# A minibinder against Burkholderia pseudomallei MsrB

The starting design is a 90-residue helical minibinder that lies across a loop-rich surface of peptide methionine sulfoxide reductase MsrB from Burkholderia pseudomallei. All structures, and the effect of every sequence change, are computed rather than measured.

Target sequence: MSGDRDDPRYPYPKDDAELRRRLTPMQYEVTQHAATEPPFTGEYTDTEDAGIYHCVVCGTALFESGAKYHSGCGWPSYFKPIDGEVIDEKMDYTHGMTRVEVRCNQCGAHLGHVFEDGPRDKTGLRYCINSAALNFEAKPERK

Starting design: MSEEKLLKIARRLAKKYSPRELVKILQVFYRNYLGYGKEAKNEEYAKEYLRSMYIIGKYLLEKLEKHDPESAEELREIMEKVEEEMRARQ

Predicted complex (target, then binder):
Amino acid sequence: MSGDRDDPRYPYPKDDAELRRRLTPMQYEVTQHAATEPPFTGEYTDTEDAGIYHCVVCGTALFESGAKYHSGCGWPSYFKPIDGEVIDEKMDYTHGMTRVEVRCNQCGAHLGHVFEDGPRDKTGLRYCINSAALNFEAKPERK
Amino acid sequence: MSEEKLLKIARRLAKKYSPRELVKILQVFYRNYLGYGKEAKNEEYAKEYLRSMYIIGKYLLEKLEKHDPESAEELREIMEKVEEEMRARQ
């Protein structure tokens, strides 16, 4: 399962040695081996600043602050990606659960999971994403 | 992550959530460890996960013992499992 994240069909060229040097152990295990960061410990769990969340591996813009909301689950939550084309979704049967894994479409990095218990007045979806998979770029909100 | 930063997180959780919610938070923490961290290929990741859970959980247990003994008992049971797992990785 985790080996298919290195599928050459993902266009971003990854070098494992480079990733191990650049990424923290948490970032590496989350993005490359689908680990989940401990709840509430992530850098972006409670962030409300305006900006764009990029894939920590390849830099692809994945989520924007306008889609972020406080779900109370202990991880950053978004009701939609910045663009549906940047996200790859896979059925995940690991750990005795049935979930939909969310990956970066460009590099295959594991981001988290998507659930159908999100805000009904929005998409109804909750993208539950590890902070360790993201790098935030602050952008002032235009009024 | 430094112990000081983990204690800051623990203090925020204790302020924001009820005793019952804090027990549920630690249950999720432990369930996630069982799901991946226990069998993790990266030993440093697994140890850091348990350490984070231990520091946050111990702080919360100390806060609950006087104010909500039922929640404290449930949290203590989780913490005993965490300590066992930490010893197993020595």

Binder I9, L13, Y17 and I25 gather around target F40. Binder F29 covers target P38 and P39, and binder V28 meets target W75. Farther along, binder G35 and Y36 reach target H95, while binder Y45 rests against target M26, E29 and A35. Each mutant is compared with the baseline, the best design so far.

## N32->M + I56->L

Predicted affinity is lower for this pair. Binder N32 only grazes target T36, P39 and W75, as binder I56 does target T41. Methionine removes a polar group and leucine shifts a branch point, but the mutant cannot be placed reliably enough to show which matters.

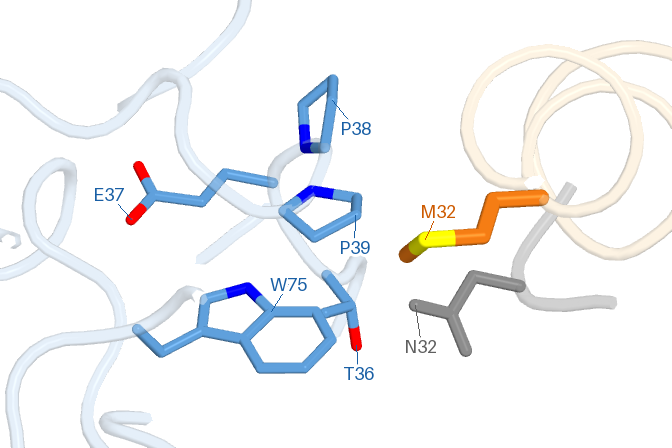
Binder N32->M near target T36, P39 and W75, with the old side chain gray, the new one orange and target residues blue. Only one of the repeated predictions is pictured each time, with dashes for its possible hydrogen bonds; the description keeps to bonds found in a majority of the models.

## I25->F + V28->Y + F29->V

These replacements in the binder's second helix lower predicted affinity. The original residues meet target F40, W75 and the P38–P39 pair, respectively. Enlarging two and shrinking the third may spoil the fit, although the new arrangement is uncertain.

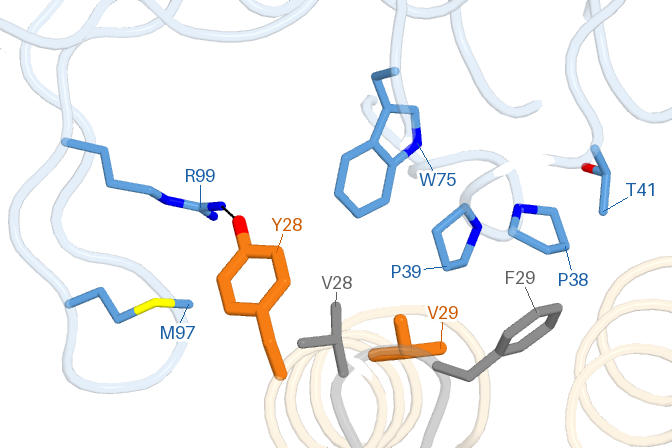
Binder F29->V and V28->Y near target P38, P39 and W75.

## L13->Y + N42->K + E44->F

The mutant has lower predicted affinity. In the baseline, binder L13 touches target F40, while binder N42 and E44 touch target E29 and P25. Lysine might seem suited to the acidic E29, but no dependable pose supports that pairing.

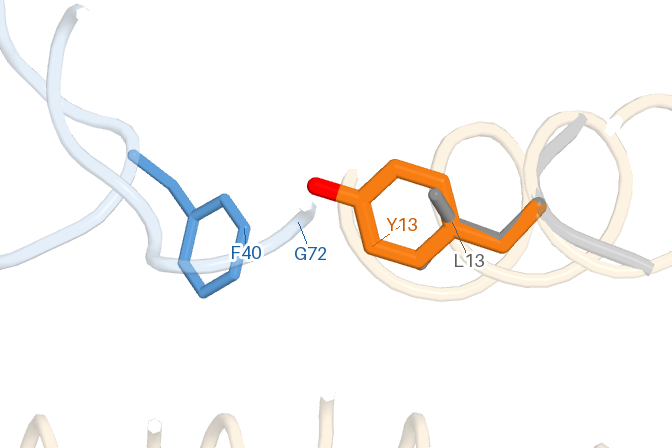
Binder L13->Y near target F40 and G72, with the old binder overlaid on the new pose.

## K16->T + E44->Y

Predicted affinity is essentially unchanged, and the baseline stays. Binder K16 has no lasting contact, and binder E44 lies against target P25. Neither side chain appears critical, though the mutant's placement is unresolved.

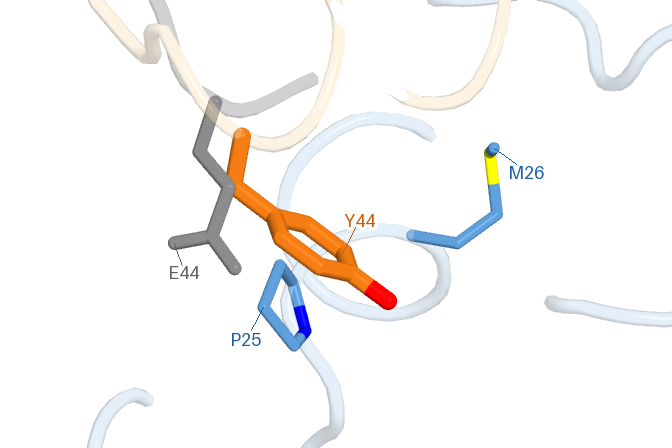
Binder E44->Y beside target P25 and M26.

## I9->Q + N42->K

Together these give lower predicted affinity. Glutamine puts a polar amide where binder I9 meets target F40 and T41, and lysine again alters the binder's neighbor of target E29. Either could be responsible, and the new contacts are unknown.

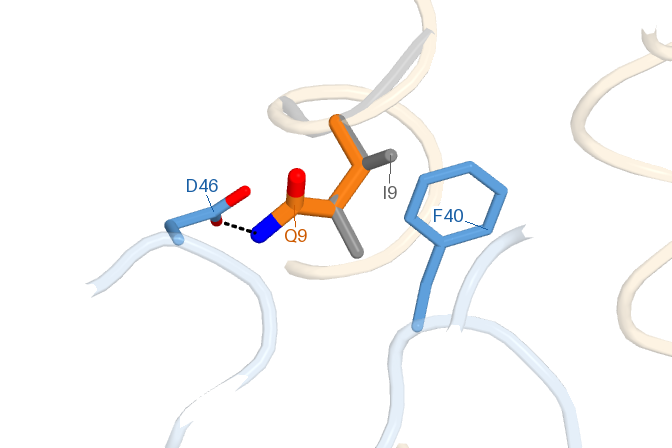
Binder I9->Q near target F40 and D46, with the old binder superimposed on the new pose.

## F29->W + Y45->R + Y49->F

Here predicted affinity falls below the baseline. Binder F29 and Y49 both cover target P38, and binder Y45 lies on target M26, E29 and A35. Tryptophan may crowd the proline, or arginine may substitute poorly for a ring; the pose is too doubtful to tell.

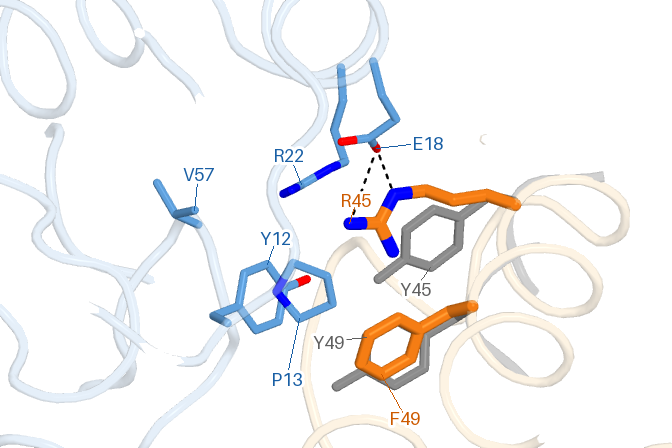
Binder Y45->R and Y49->F near target Y12, E18 and R22, with the old binder overlaid on the new pose.

## I25->Y + F29->M

This mutant is lower in predicted affinity and has no well-defined position. Tyrosine adds bulk where binder I25 meets target F40. Methionine removes the binder's ring from target P38 and P39, a plausible cost because prolines stack well on aromatic faces.

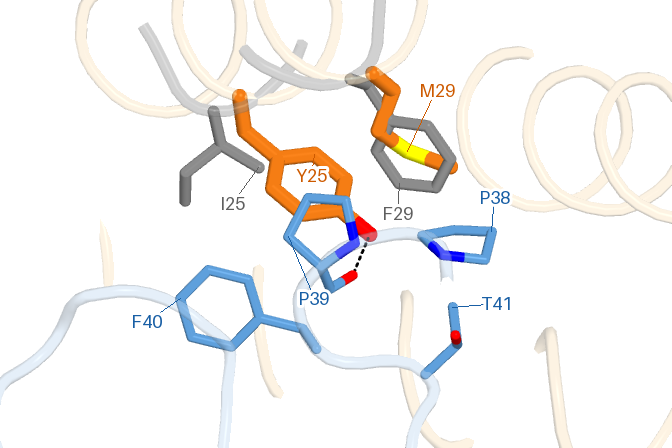
Binder F29->M and I25->Y near target P38, P39 and F40.

## M1->Y + G35->M + Y36->H

Lower predicted affinity follows these replacements. Binder M1 originally touches target T41, the binder's G35 backbone hydrogen-bonds to target H95, and binder Y36 contacts target A35 and H95. A long side chain in place of glycine might disturb this close approach, but the new geometry is unreliable.

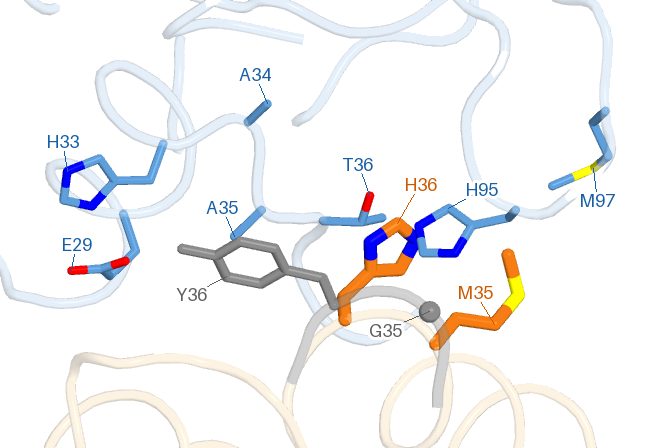
Binder Y36->H and G35->M near target A35, H95 and M97.

## Y17->M + Y36->F + Y49->L

Replacing these three tyrosines lowers predicted affinity. They lie against target F40, the A35 and H95 pair, and P38, respectively. The replacements are all hydrophobic, so that property alone seems insufficient, though where they settle is unclear.

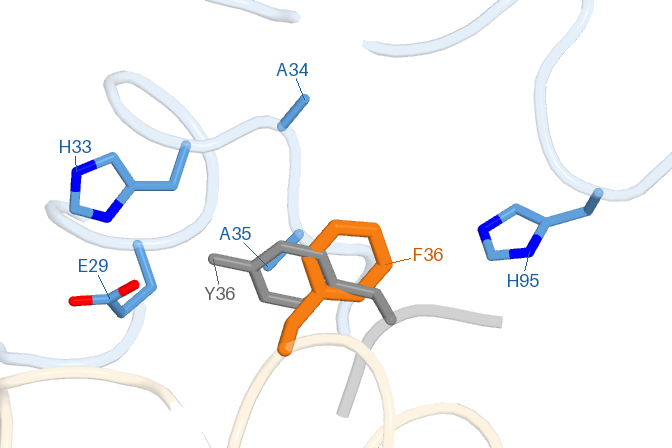
Binder Y36->F near target E29, A35 and H95.

## R31->D + G35->Y + Y45->A

Predicted affinity comes out lower, with no trustworthy pose. Aspartate reverses the charge of binder R31, which brushes target M97, and tyrosine adds bulk beside target H95. Alanine removes the binder ring that covers target M26, E29 and A35. Any of these could contribute.

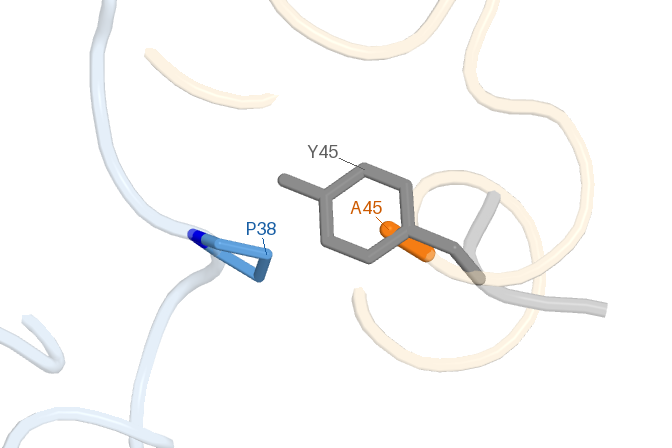
Binder Y45->A near target P38, with the old binder superimposed on the new pose.

## N32->E + A40->S

Predicted affinity is slightly higher. Where binder N32 only skims the surface, the longer E32 hydrogen-bonds to target T36 and lies against both it and target W75. Binder S40 gains a faint contact with target E29, while binder I9 loses target F40. The contacts suggest glutamate's reach helps, but its effect is not isolated. Both replacements enter the baseline.

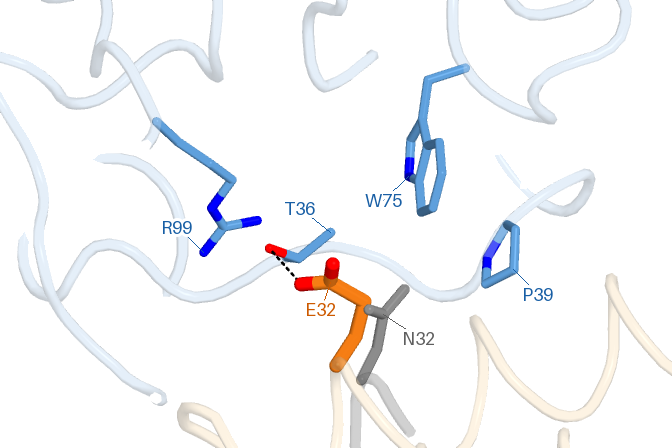
Binder N32->E among target T36, P39, W75 and R99.

## R12->K + Y36->K + G37->V

This mutant has higher predicted affinity and becomes the baseline. Binder R12, salt-bridged to target D46 at the start, only grazes it in the preceding baseline; K12 restores the bridge.

Binder Y36 by then hydrogen-bonds to target E29 and touches target H33 and A35. Lysine instead hydrogen-bonds to target T36 and the A34 backbone, and lies along target H95. Its flexible chain and terminal donor may suit this loop despite the nearby positive charge of target R99. Binder V37, like the glycine before it, makes no stable contact. Elsewhere, binder Y49 gains target P39 and binder S52 gains target P38.

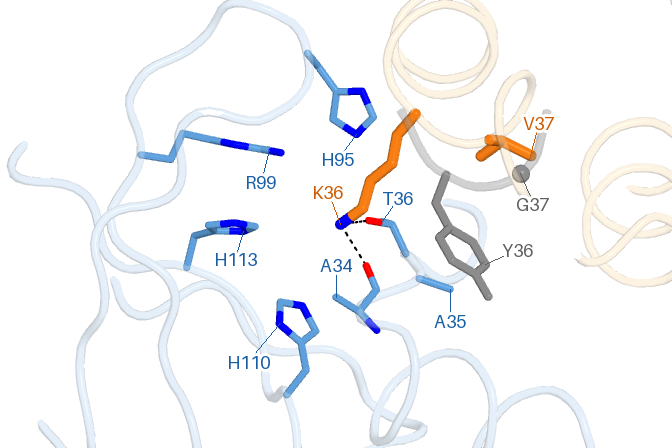
Binder Y36->K and G37->V near target A34, T36, H95 and R99.

## K12->R + E32->N + K36->Y

Restoring these starting residues makes predicted affinity far lower and the pose uncertain. The side chains removed bridge to target D46, touch target W75 and hydrogen-bond to target A34 and T36. Binder V37 and S40 remain, so they appear unable to sustain the gains alone.

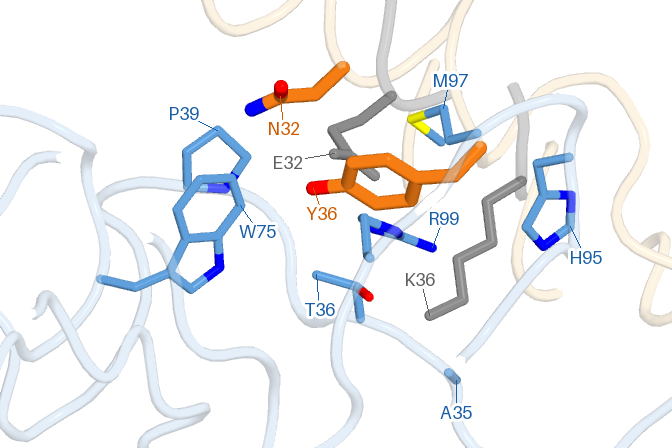
Binder K36->Y and E32->N near target T36, W75 and H95.

## L13->Y + F29->M + N42->K

Predicted affinity drops sharply. The mutant alters the binder's packing against target F40, P38 and P39, and removes binder N42, which now hydrogen-bonds to target E29. No new contacts can be assigned, but each replacement has already appeared in an unfavorable combination.

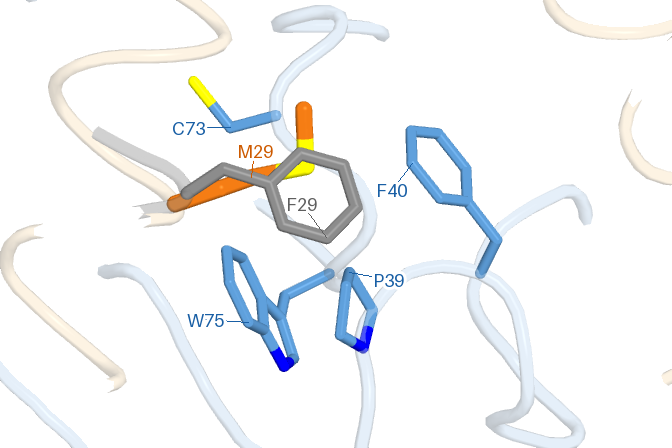
Binder F29->M near target P39, F40 and W75, with the old binder overlaid on the new pose.

## F29->L + K36->F

This pair leaves predicted affinity far lower. Leucine offers target P38 and P39 no aromatic face, and phenylalanine cannot supply lysine's hydrogen bonds to target A34 and T36. Without a reliable pose, both explanations remain inferences.

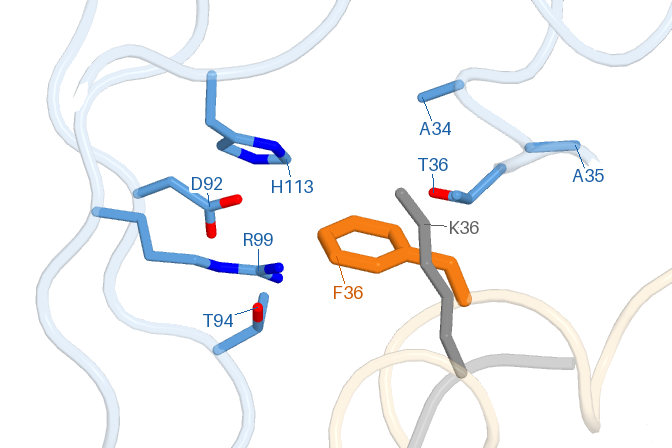
Binder K36->F near target A34, T36, D92 and R99.

## K36->F + N42->D + E74->H

The result is much lower predicted affinity and an unsettled placement. The binder again loses lysine's donor group, and aspartate may repel target E29 where asparagine forms a hydrogen bond. Binder E74 has no regular target contact to explain a contribution.

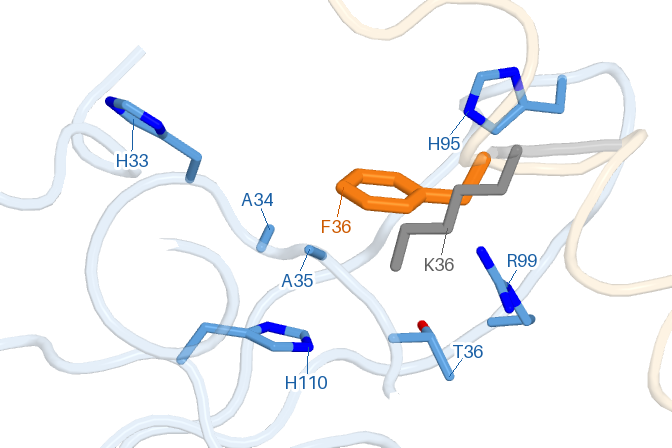
Binder K36->F near target A34, A35, T36 and H95.

## Y17->F + G35->A + Y45->F

Predicted affinity is far higher, and all three replacements are kept. Binder F17 retains the contact with target F40. Binder A35 trades glycine's backbone hydrogen bond to target H95 for light contacts with target T94, H95, M97 and R99. Binder F45 loses tyrosine's hydrogen bond to the target T36 backbone, but keeps target M26 and A35 and regains E29.

Nearby, binder L34 now meets target H95, binder K36 rests on target T36, and binder R31 approaches the like-charged target R99. Binder Y49 loses target P39. Alanine may steady the helix, and rings without hydroxyls may be easier to bury, but the contacts alone do not explain so large a gain.

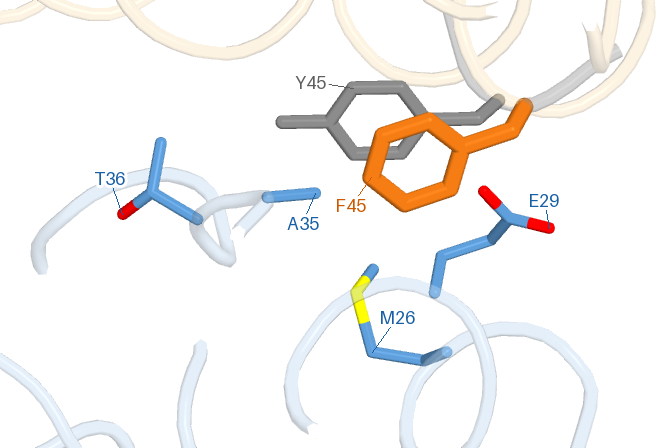
Binder Y45->F near target M26, E29, A35 and T36.

## Y30->E + K38->R

The mutant's predicted affinity is far lower. Neither original binder residue touches the target consistently, and the new pose is doubtful, so contacts offer no explanation. Losing Y30 might disturb the binder's own fold.

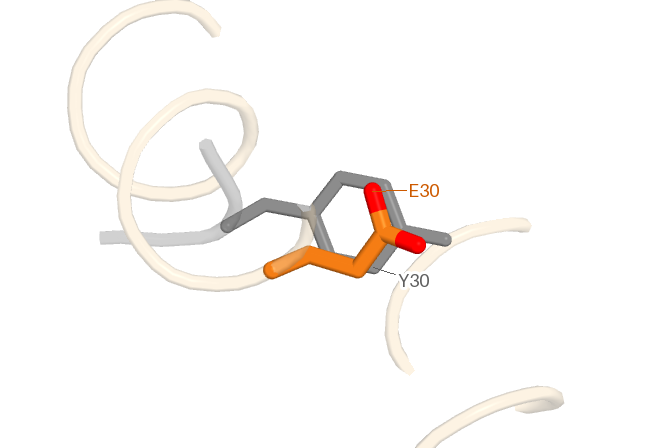
Binder Y30->E, with no target residue near enough to draw.

## The resulting design

The best design carries R12->K + Y17->F + N32->E + G35->A + Y36->K + G37->V + A40->S + Y45->F. Its predicted affinity is far higher than the starting design's, and its interface is modelled with moderate confidence.

Final sequence: MSEEKLLKIARKLAKKFSPRELVKILQVFYREYLAKVKESKNEEFAKEYLRSMYIIGKYLLEKLEKHDPESAEELREIMEKVEEEMRARQ

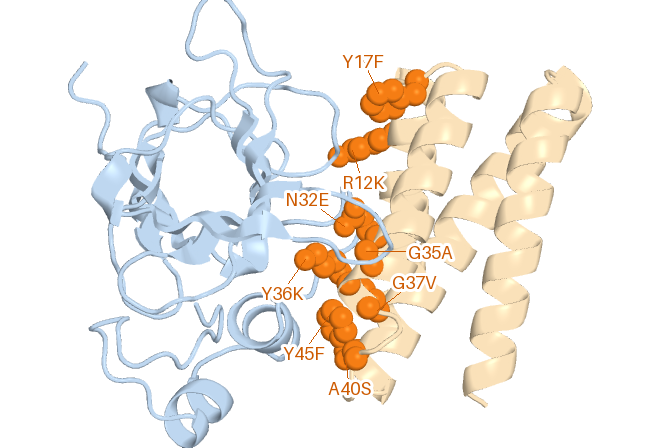
The whole final complex, with the target pale blue, the binder pale orange and side chains changed from the start as orange spheres.

## What this target wants from a binder

The predictions favor hydrophobic cover for target F40 from binder L13, F17 and I25, and aromatic rings at binder positions 29 and 49 over the target's P38–P39 segment. They also favor binder V28 beside target W75, binder F45 against target M26, E29 and A35, and a small residue at binder position 35.

The favored polar side chains have matching partners. In the final model, binder E32 forms a salt bridge with target R99, binder K36 forms one with target D92, and binder N42 hydrogen-bonds to target E29. The bridge made by binder K12 does not persist.

On the binder, the predictions discourage replacing F29, putting rings at 13 or 25, adding bulk at 35, exchanging K36 for an aromatic residue, charging position 42 or removing the ring at 45. Every mutant combines replacements, so these preferences are patterns across mutants rather than isolated effects.